The starting design is a 72-residue minibinder that lays two helices against its target, a DUF3800 domain-containing protein from Candidatus Saccharibacteria.

Starting binder: MSRRERRRRNRRIRRIFKKVFRKLNKPLDDLIEKIEDSGLDPEESQNAILDAEFDVFLIDMALVDLMLELEK

Target: MENIETLLSATNVYIDESGHTDDPSSNTMVLGALWISVPQLSLFTDAIRTVKKKHNIASHREIKWTKVSPAKLDYYKELVDVFFAVEQVNYRAVVIDKSIIDYETYNKTRDDFYYSMTYILVRTIAEKRYGDMRLFLDYKDAWSGIRTTKLAGYLNNTSSLNSKSLSAQPVRSHEVVGLQLSDILTGAVMYANKPQEEQKSDAKKELIAHIEQRSGQKLTCGTPYSSEKINILKWKPKR

In silico complex, binder last:
């Protein structure tokens, strides 16, 4: 049970995406967020550092889904174990069928779509917390300073947010461990939702099986809307 | 217009829009809570909730843009 001190603390949200709307190689898009209560951040980062030392990985070496391999599989499994072991570190994803999105029907730009998806992703996190909320978005994704300022403006004006304030900023993923773990989980969800014939990496499939074992949740199936540790929302936008 | 007059005007504008945002979002929050408590099929109800959240936020963004334009 979360105590009052935890609910009043600031929350960091590390947002990553896979299968951009402009990416023709996939009909699936995943927008994922790893979120953590700030008092837990040093415990989380120290545990990640300990796993790196155990596996002789340099402290500055970026953790990435694309680098999951048979040689490093145990390393990645232990990184996932840190996510499950540290309380108040949670993950939420929205898995979207891009093939049925009609921007003209929704009278939207691609920026409006990203803002709305980010809102859907963070809304329940923001409603459950009373402290500041800090969103960290990958600089290399389609985010810019202007977009992040507009996003924060939009989110701060909704009456459904309980947080004292919400900020958003683009960051470089190689500097931010929270975003790197978000990349692993988002990559795993994306990979699991690809057609079977495209899932050629045994190492990635084994890591997915490990995540599924630890969570009790298949990454291809939606969870209840308000699930906390692992929350996966499957969305087929209406036509 | 002075800086002080502009700040007072903008606070009034934001107060008006805050009421509208609340009126748009409260029924959605109430609906989501009721659907989650209802025992309806989670997959279908969840997708409908996501559709509704998406549509409401499009309206919210348009209203924020209007509010900011009025503050200029």
């Amino acid at each position: 049970m979360e105590n009052i001190e935890t609910l009043l603390s600031a929350t960091n949200v590390y947002i990553d995406e896979s299968g951009h709307t402009d990416d023709p190689s996939s009909n699936t898009m995943v927008l994922g967020a790893l979120w953590i209560s700030v008092p837990q951040l040093s415990l989380f980062t120290d545990a990640i550092r300990t796993v790196k030392k155990k596996h002789n990985i340099a402290s500055h070496r970026e953790i990435k889904w694309t680098k999951v391999s048979p040689a490093k599989l145990d390393y990645y499994k232990e990184l996932v174990d840190v996510f499950f072991a540290v309380e108040q570190v949670n993950y939420r994803a929205v898995v979207i069928d891009k093939s049925i999105i009609d921007y003209e029907t929704y009278n939207k730009t691609r920026d409006d779509f990203y803002y709305s998806m980010t809102y859907i992703l963070v809304r329940t996190i923001a409603e459950k917390r009373y402290g500041d909320m800090r969103l960290f978005l990958d600089y290399k994704d389609a985010w810019s300073g202007i977009r992040t300022t507009k996003l924060a403006g939009y989110l701060n004006n909704t009456s459904s947010l309980n947080s004292k304030s919400l900020s958003a900023q683009p960051v470089r993923s190689h500097e931010v461990v929270g975003l790197q773990l978000s990349d692993i989980l988002t990559g795993a969800v994306m990979y699991a939702n690809k057609p079977q014939e495209e899932q050629k990496s045994d190492a990635k499939k084994e890591l997915i099986a490990h995540i599924e074992q630890r969570s009790g949740q298949k990454l291809t199936c939606g969870t209840p809307y308000s699930s906390e540790k692992i929350n996966i929302l499957k969305w087929k936008p209406k036509r | 217009m002075s800086r002080r007059e502009r700040r007072r005007r903008n606070r009034r504008i934001r107060r008006i829009f805050k009421k509208v945002f609340r009126k748009l979002n409260k029924p959605l929050d109430d609906l989501i809570e009721k659907i989650e408590d209802s025992g309806l099929d989670p997959e279908e109800s969840q997708n409908a909730i996501l559709d509704a959240e998406f549509d409401v936020f499009l309206i919210d963004m348009a209203l924020v843009d209007l509010m900011l334009e009025l503050e200029k």

The binder's second helix makes most of the contact, running from the target's L233 and W235, across S116 and I120, to Y154. Its first helix reaches target residues including R123, S159 and Y225. Below, residues numbered up to 72 are the binder's, and higher numbers are the target's.

All structures and binding effects here are predicted by a model, and none is an experimental finding. Each variant is built on and compared with the baseline, the best design so far.

## P42->V

Binder P42, in the second helix, has no steady contact with the target. Should P42->V bind worse than the baseline?

Yes, it is predicted to bind worse. Valine settles against the target's G222, T223 and P224, but binder D51 and E53 lose their hydrogen bonds to W235 and Y225. Those losses may outweigh the added packing.

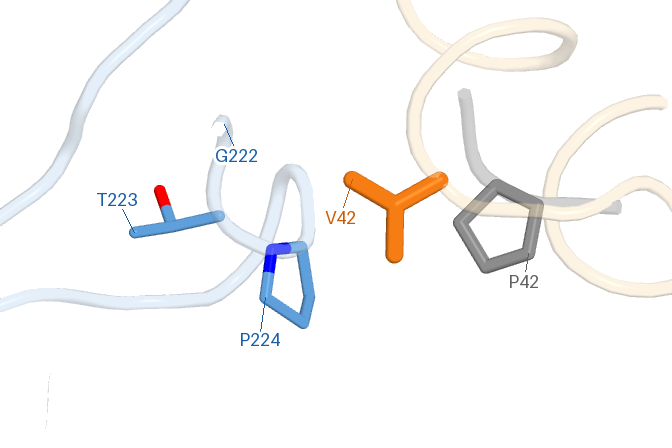
P42->V beside target G222, T223 and P224, with the old side chain gray, the new one orange and target residues blue. Only one of the repeated predictions is pictured each time, with dashes for its possible hydrogen bonds; a bond that most other predictions lack is treated as absent in the text.

## V64->M and D65->W

Binder V64 rests on the target's Y154 and N157, while D65 hydrogen-bonds to Y154. Is V64->M with D65->W a gain, a loss or neutral?

It is a large predicted loss. The binder can no longer be placed with confidence, so there are no new contacts to interpret. Two bulkier side chains may simply not fit here.

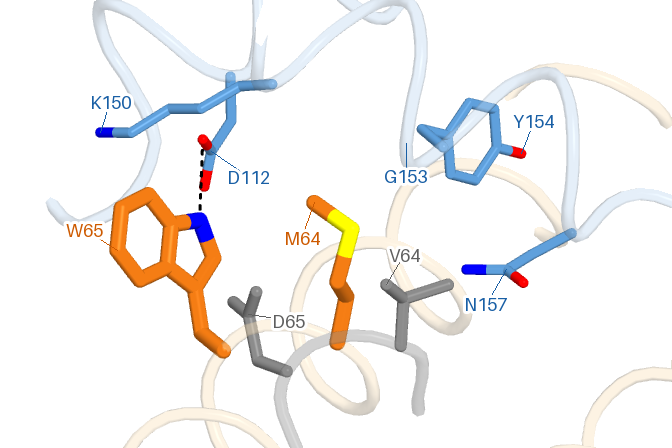
V64->M and D65->W near target G153, Y154 and N157.

## E36->D

Binder E36, in the first helix, lies against the target's Y225 and hydrogen-bonds to S226. How does E36->D change binding?

It leaves predicted binding about as it is. Aspartate still bonds to S226 and finds the backbone of Y225, so this loop seems to accept either acid. The baseline keeps E36.

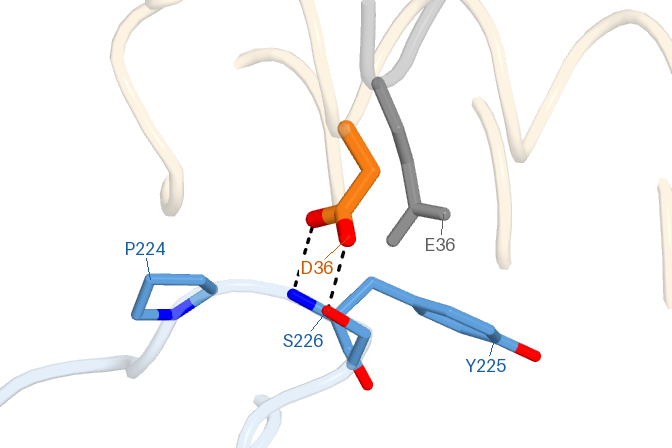
E36->D beside target P224, Y225 and S226.

## D51->N

Binder D51 hydrogen-bonds to the target's W235 and touches K238. Does D51->N leave binding better or worse?

Neither, as modelled binding looks about equal. Asparagine preserves both contacts, suggesting that the negative charge is dispensable. The mutation is not carried forward.

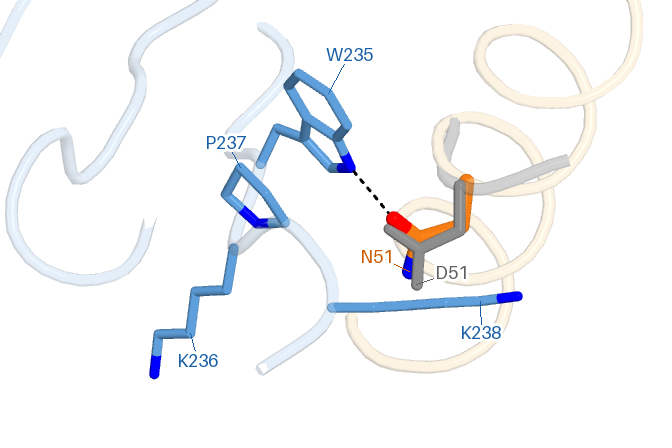
D51->N with target residues W235 through K238.

## E53->R

Binder E53 forms a salt bridge with the target's R123 and a hydrogen bond with Y225. Would you expect E53->R to weaken binding?

Yes, the prediction falls below the baseline. Both bonds disappear, and the new arginine sits close to R123. Repulsion between the two positive charges is the likely cost.

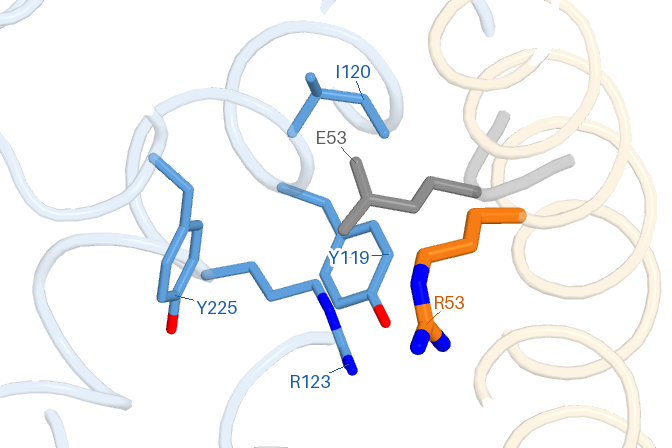
E53->R among target Y119, I120, R123 and Y225.

## Q46->Y and L58->Q

Binder Q46 hydrogen-bonds to the target backbone at T223 and K234, while L58 only grazes D112 and S116. Would you call Q46->Y with L58->Q a gain, a loss or neutral?

The prediction is a loss. Q58 gains a hydrogen bond to S116, but Y46 merely leans on L233. Losing the backbone bonds is a plausible cause, though the two mutations are not tested apart.

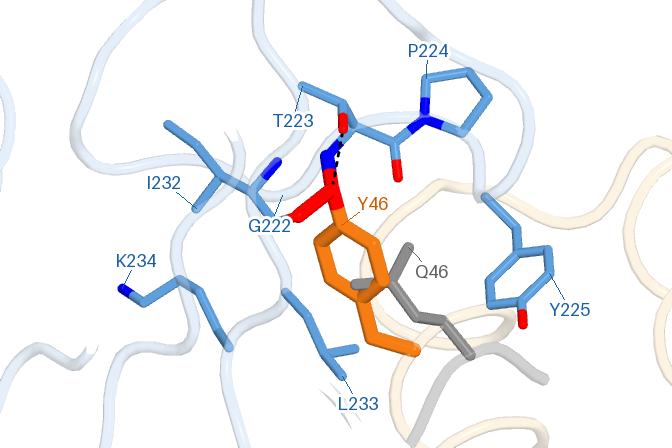
Q46->Y near target T223, L233 and K234.

## F54->M and F57->L

Binder F54 nestles among the target's F113, S116, I120 and W235, and F57 among Y115, S116, Y119, Y154, L155 and T158. What do F54->M and F57->L do to binding?

They erode predicted binding. M54 reaches Y106 but leaves F113 and I120, and L57 touches only S116, Y119 and I120. The smaller side chains probably cover this aromatic surface less well than the rings.

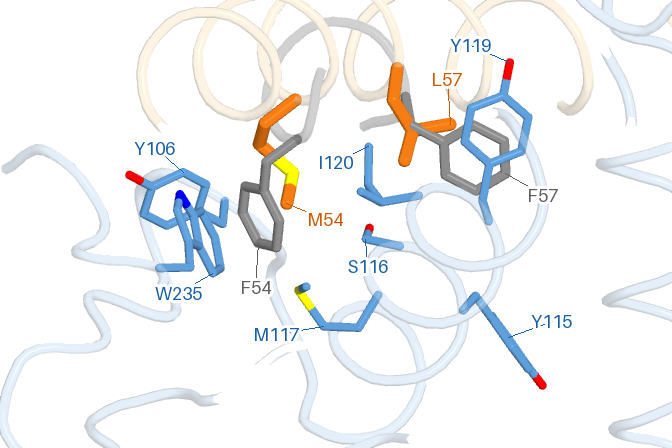
F54->M and F57->L with target Y106, S116, Y119, I120 and W235.

## F54->W and F57->N

The same binder rings both touch the target's S116, with F54 extending toward W235 and F57 toward Y154. Is binding better or worse with F54->W and F57->N?

It is predicted to be worse. Tryptophan adds contacts with Y106, N107 and M117, while asparagine hydrogen-bonds to S116 but gives up Y115, Y154, L155 and T158. The packing lost at 57 may be decisive, although tryptophan could share the blame.

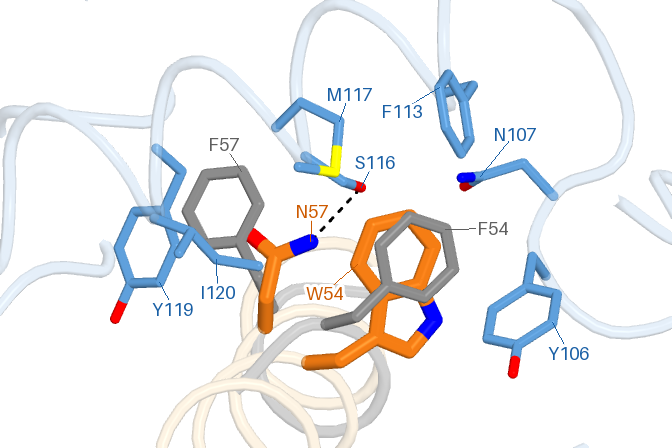
F54->W and F57->N with target Y106, F113, S116 and Y119.

## N47->Y and V64->I

Binder N47 touches the target's W235 and hydrogen-bonds to the backbone of K236, while V64 meets Y154 and N157. Should N47->Y with V64->I bind worse than the baseline?

Yes, weaker binding is expected. Isoleucine keeps valine's partners, but Y47 shifts to L233, and the backbone bonds to K236 and, from binder Q46, to K234 vanish. This hints at a poorer fit along the target strand.

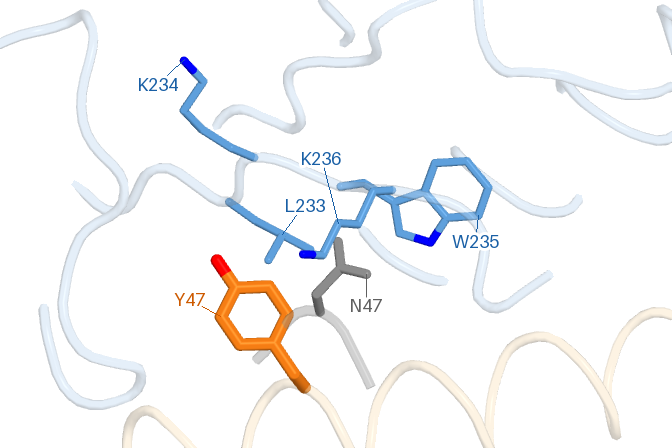
N47->Y beside target residues L233 through K236.

## L58->V

Binder L58 makes only glancing contact with the target's D112 and S116. Is L58->V a gain, a loss or neutral?

It is neutral in the predictions. Valine just brushes S116, so neither side chain appears to contribute much in this setting. L58 stays.

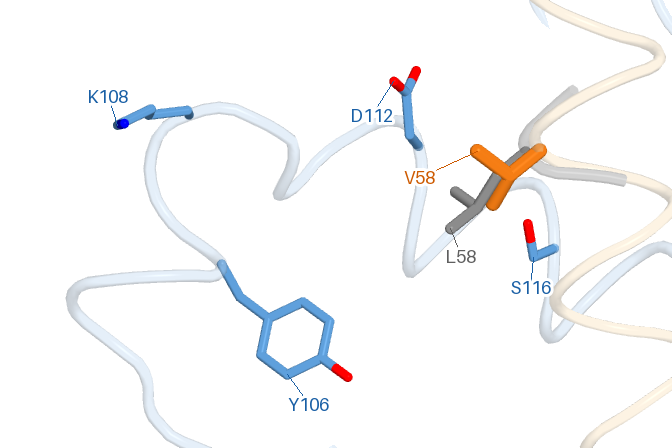
L58->V near target Y106, K108, D112 and S116.

## I49->W and D60->H

Binder I49 sits against the target's Y225, and D60 against T158. How do I49->W and D60->H affect binding?

They reduce modelled binding. Histidine still touches T158, but tryptophan finds no lasting partner, and binder I32 also comes away from Y225. Disturbed packing around that tyrosine seems the likeliest explanation.

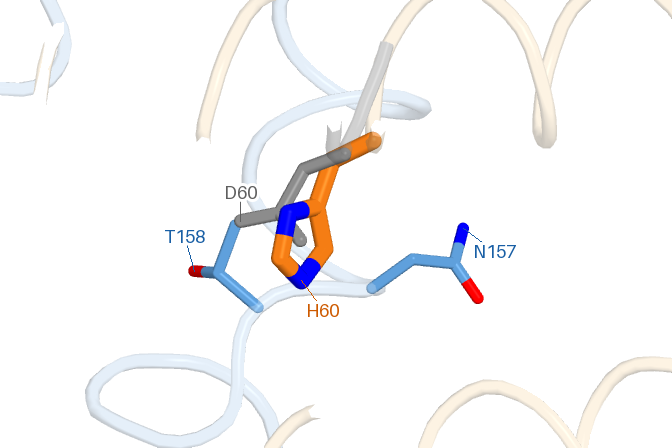
D60->H beside target N157 and T158.

## Q46->N and E53->M

Binder Q46 bonds to the target backbone at T223 and K234, and E53 pairs with R123 and bonds to Y225. Do Q46->N and E53->M leave binding better or worse?

Predicted binding is better, and this variant becomes the baseline. N46 retains the bond to T223. Methionine packs against Y119, I120, R123 and Y225, while binder L50 gains I120 and Y225. Nonpolar contact may be worth more here than the salt bridge, but neither mutation can be credited alone.

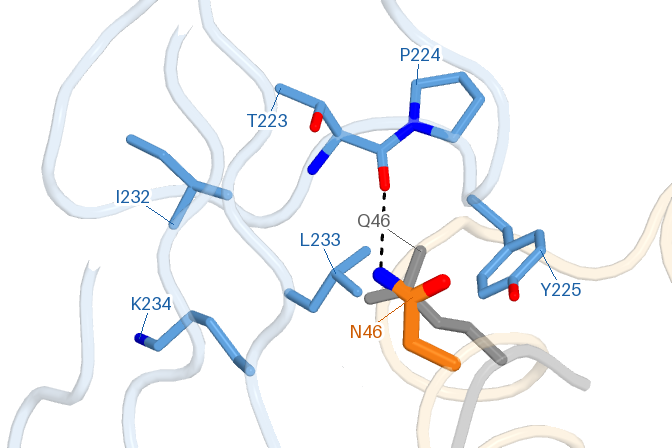
Q46->N near target T223, L233 and K234.

## E43->H and F57->L

In the new baseline, binder E43 forms a salt bridge with the target's K234, and F57 touches Y115, S116, Y119 and L155. Should E43->H with F57->L bind less well?

Yes, it is computed to bind worse. Histidine makes no stable contact, and leucine keeps only S116 and Y119. The missing charge pair, the reduced packing or both could be responsible.

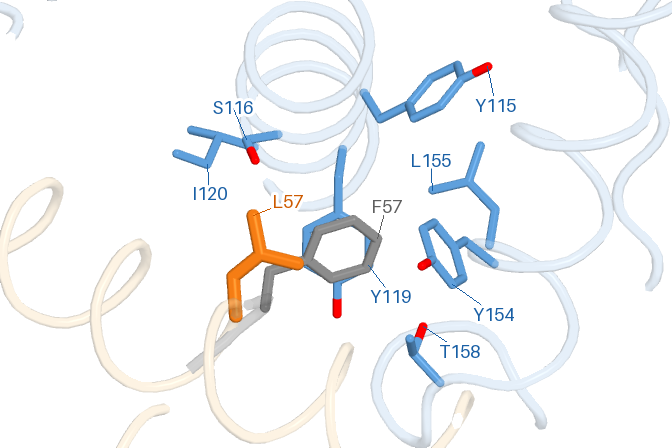
F57->L among target Y115, S116, Y119 and L155.

## F57->Y

Binder F57 spans the target's Y115, S116, Y119 and L155. Does F57->Y, which adds only a hydroxyl, count as a gain, a loss or neutral?

It counts as a predicted loss. Tyrosine holds on to S116 and Y119 but loses Y115 and L155. The hydroxyl probably lacks room or a polar partner where the phenylalanine ring fits.

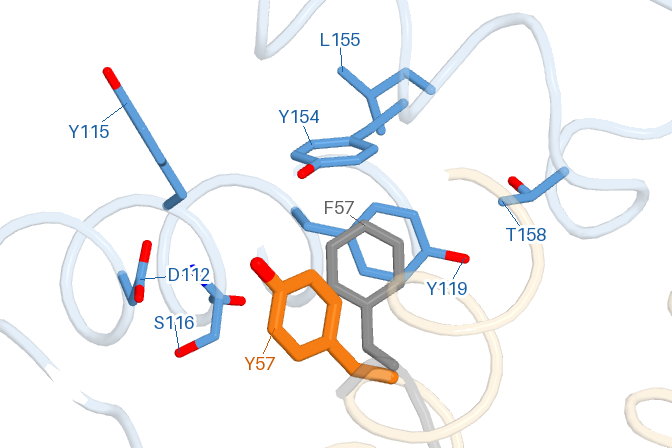
F57->Y with target Y115, S116, Y119, Y154 and L155.

## L50->W and M53->E

Binder L50 contacts the target's I120, Y225, L233 and W235, next to M53 on Y119, I120, R123 and Y225. How do L50->W and M53->E change binding?

They erode predicted binding sharply. Glutamate recovers its bonds to R123 and Y225, while tryptophan reaches V94 and M117 but leaves Y225. Farther along, binder F57 loses L155 and M61 loses Y115. The large ring may displace the helix, and removing methionine may add to the cost.

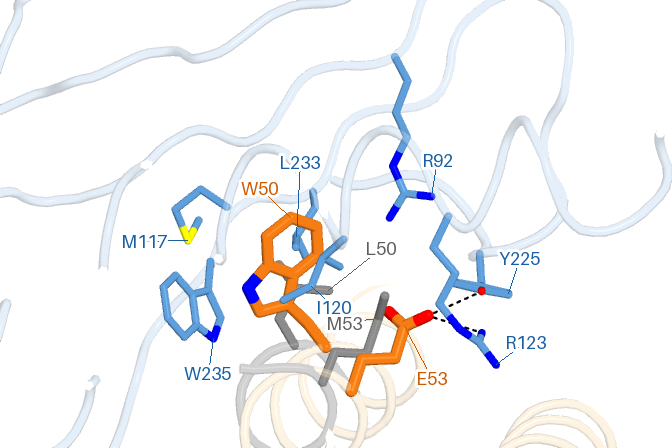
L50->W and M53->E with target M117, I120, R123, Y225 and W235.

## P42->V on the current baseline

With N46 and M53 in place, binder P42 now touches the target's T223 and P224. Does P42->V leave the binder holding the target more or less tightly than the baseline?

Neither, since the predictions are about level, and P42 stays. Valine again meets G222, T223 and P224. Its earlier penalty apparently depends on the surrounding design, which no longer has an E53 hydrogen bond to lose.

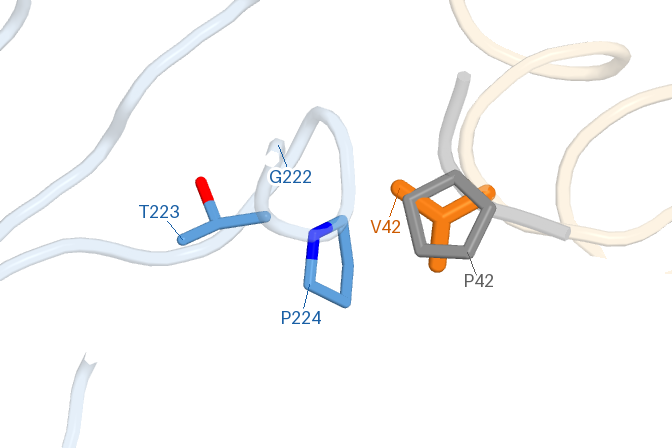
P42->V against target G222, T223 and P224.

## D60->K

Binder D60 touches only the target's T158. Should reversing its charge with D60->K weaken binding?

No, it is predicted to bind better, and K60 joins the baseline. Lysine keeps T158, hydrogen-bonds to Y119 and forms a salt bridge with E127. Its length and positive charge likely suit this acidic spot. Binder D29 also trades its unfavorable closeness to E127 for a salt bridge with K128.

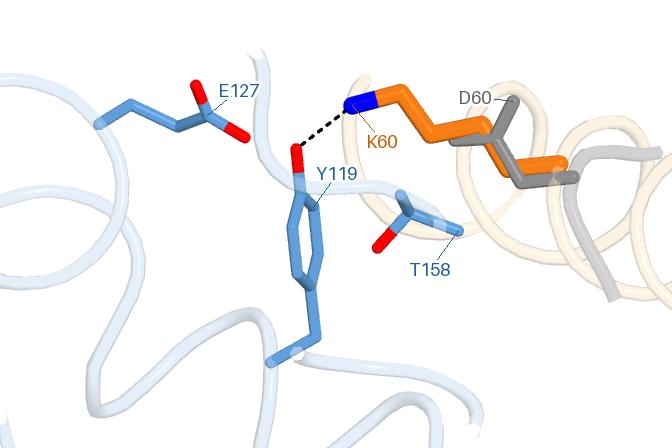
D60->K with target Y119, E127 and T158.

## L50->Q and D51->M

Binder L50 now sits among the target's V94, I120, L233 and W235, and D51 hydrogen-bonds to W235. Is L50->Q with D51->M a gain, a loss or neutral?

It is a modelled loss. Glutamine bonds to R92 but leaves V94 and I120, while methionine lies along W235, P237 and K238 without the hydrogen bond. A polar group in a greasy pocket and the missing bond could each contribute.

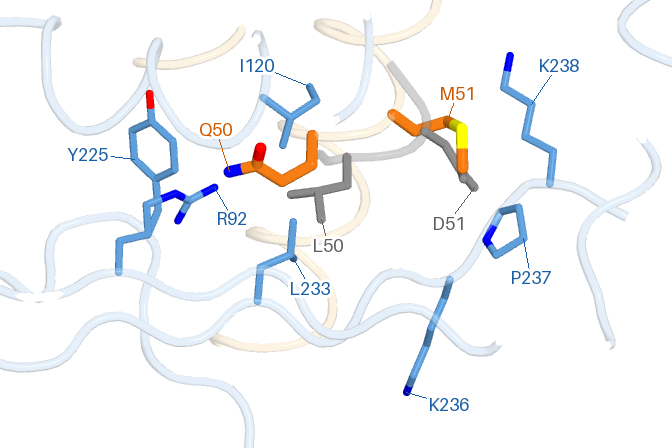
L50->Q and D51->M near target R92, I120, L233, P237 and K238.

## What the target asks of a binder

The best design carries Q46->N, E53->M and D60->K, and is predicted to bind far better than the start, with a confidently modelled interface.

Final binder: MSRRERRRRNRRIRRIFKKVFRKLNKPLDDLIEKIEDSGLDPEESNNAILDAMFDVFLIKMALVDLMLELEK

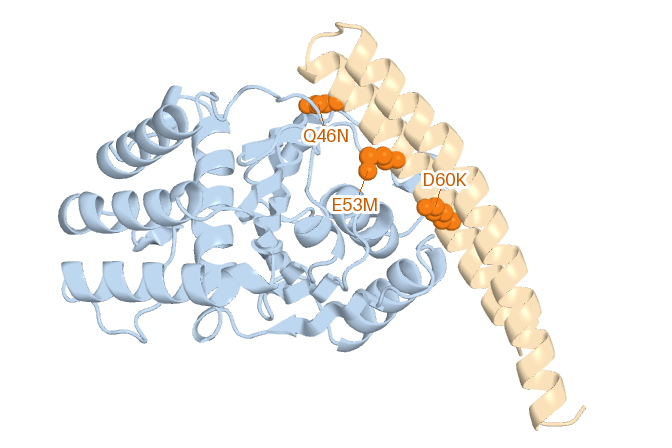
The final complex, with the target pale blue, the binder pale orange and the side chains that differ from the start as orange spheres.

The predictions favor a hydrophobic face on the binder's second helix, made of L50, M53, F54 and F57, over the target surface around Y119, I120, Y225 and W235. The clearest preference is phenylalanine at 57, where even tyrosine fares worse. Evidence for the other three comes from paired mutations.

Around that core, they favor a long, positive side chain at binder position 60 facing target E127, and small amides at 46 and 47 that bond to the target backbone. Position 36 accepts either acid, and 51 accepts aspartate or asparagine as a partner for W235. The best design also keeps I32 and I49 on target Y225, and V64 and D65 on Y154.

The predictions argue against a positive charge at binder position 53, next to target R123. Less directly, they discourage shrinking the central rings, making position 50 polar, or adding bulky aromatics at 46, 47, 49, 50 or 65. A new contact often fails to improve predicted binding when existing packing or hydrogen bonds are lost along with it.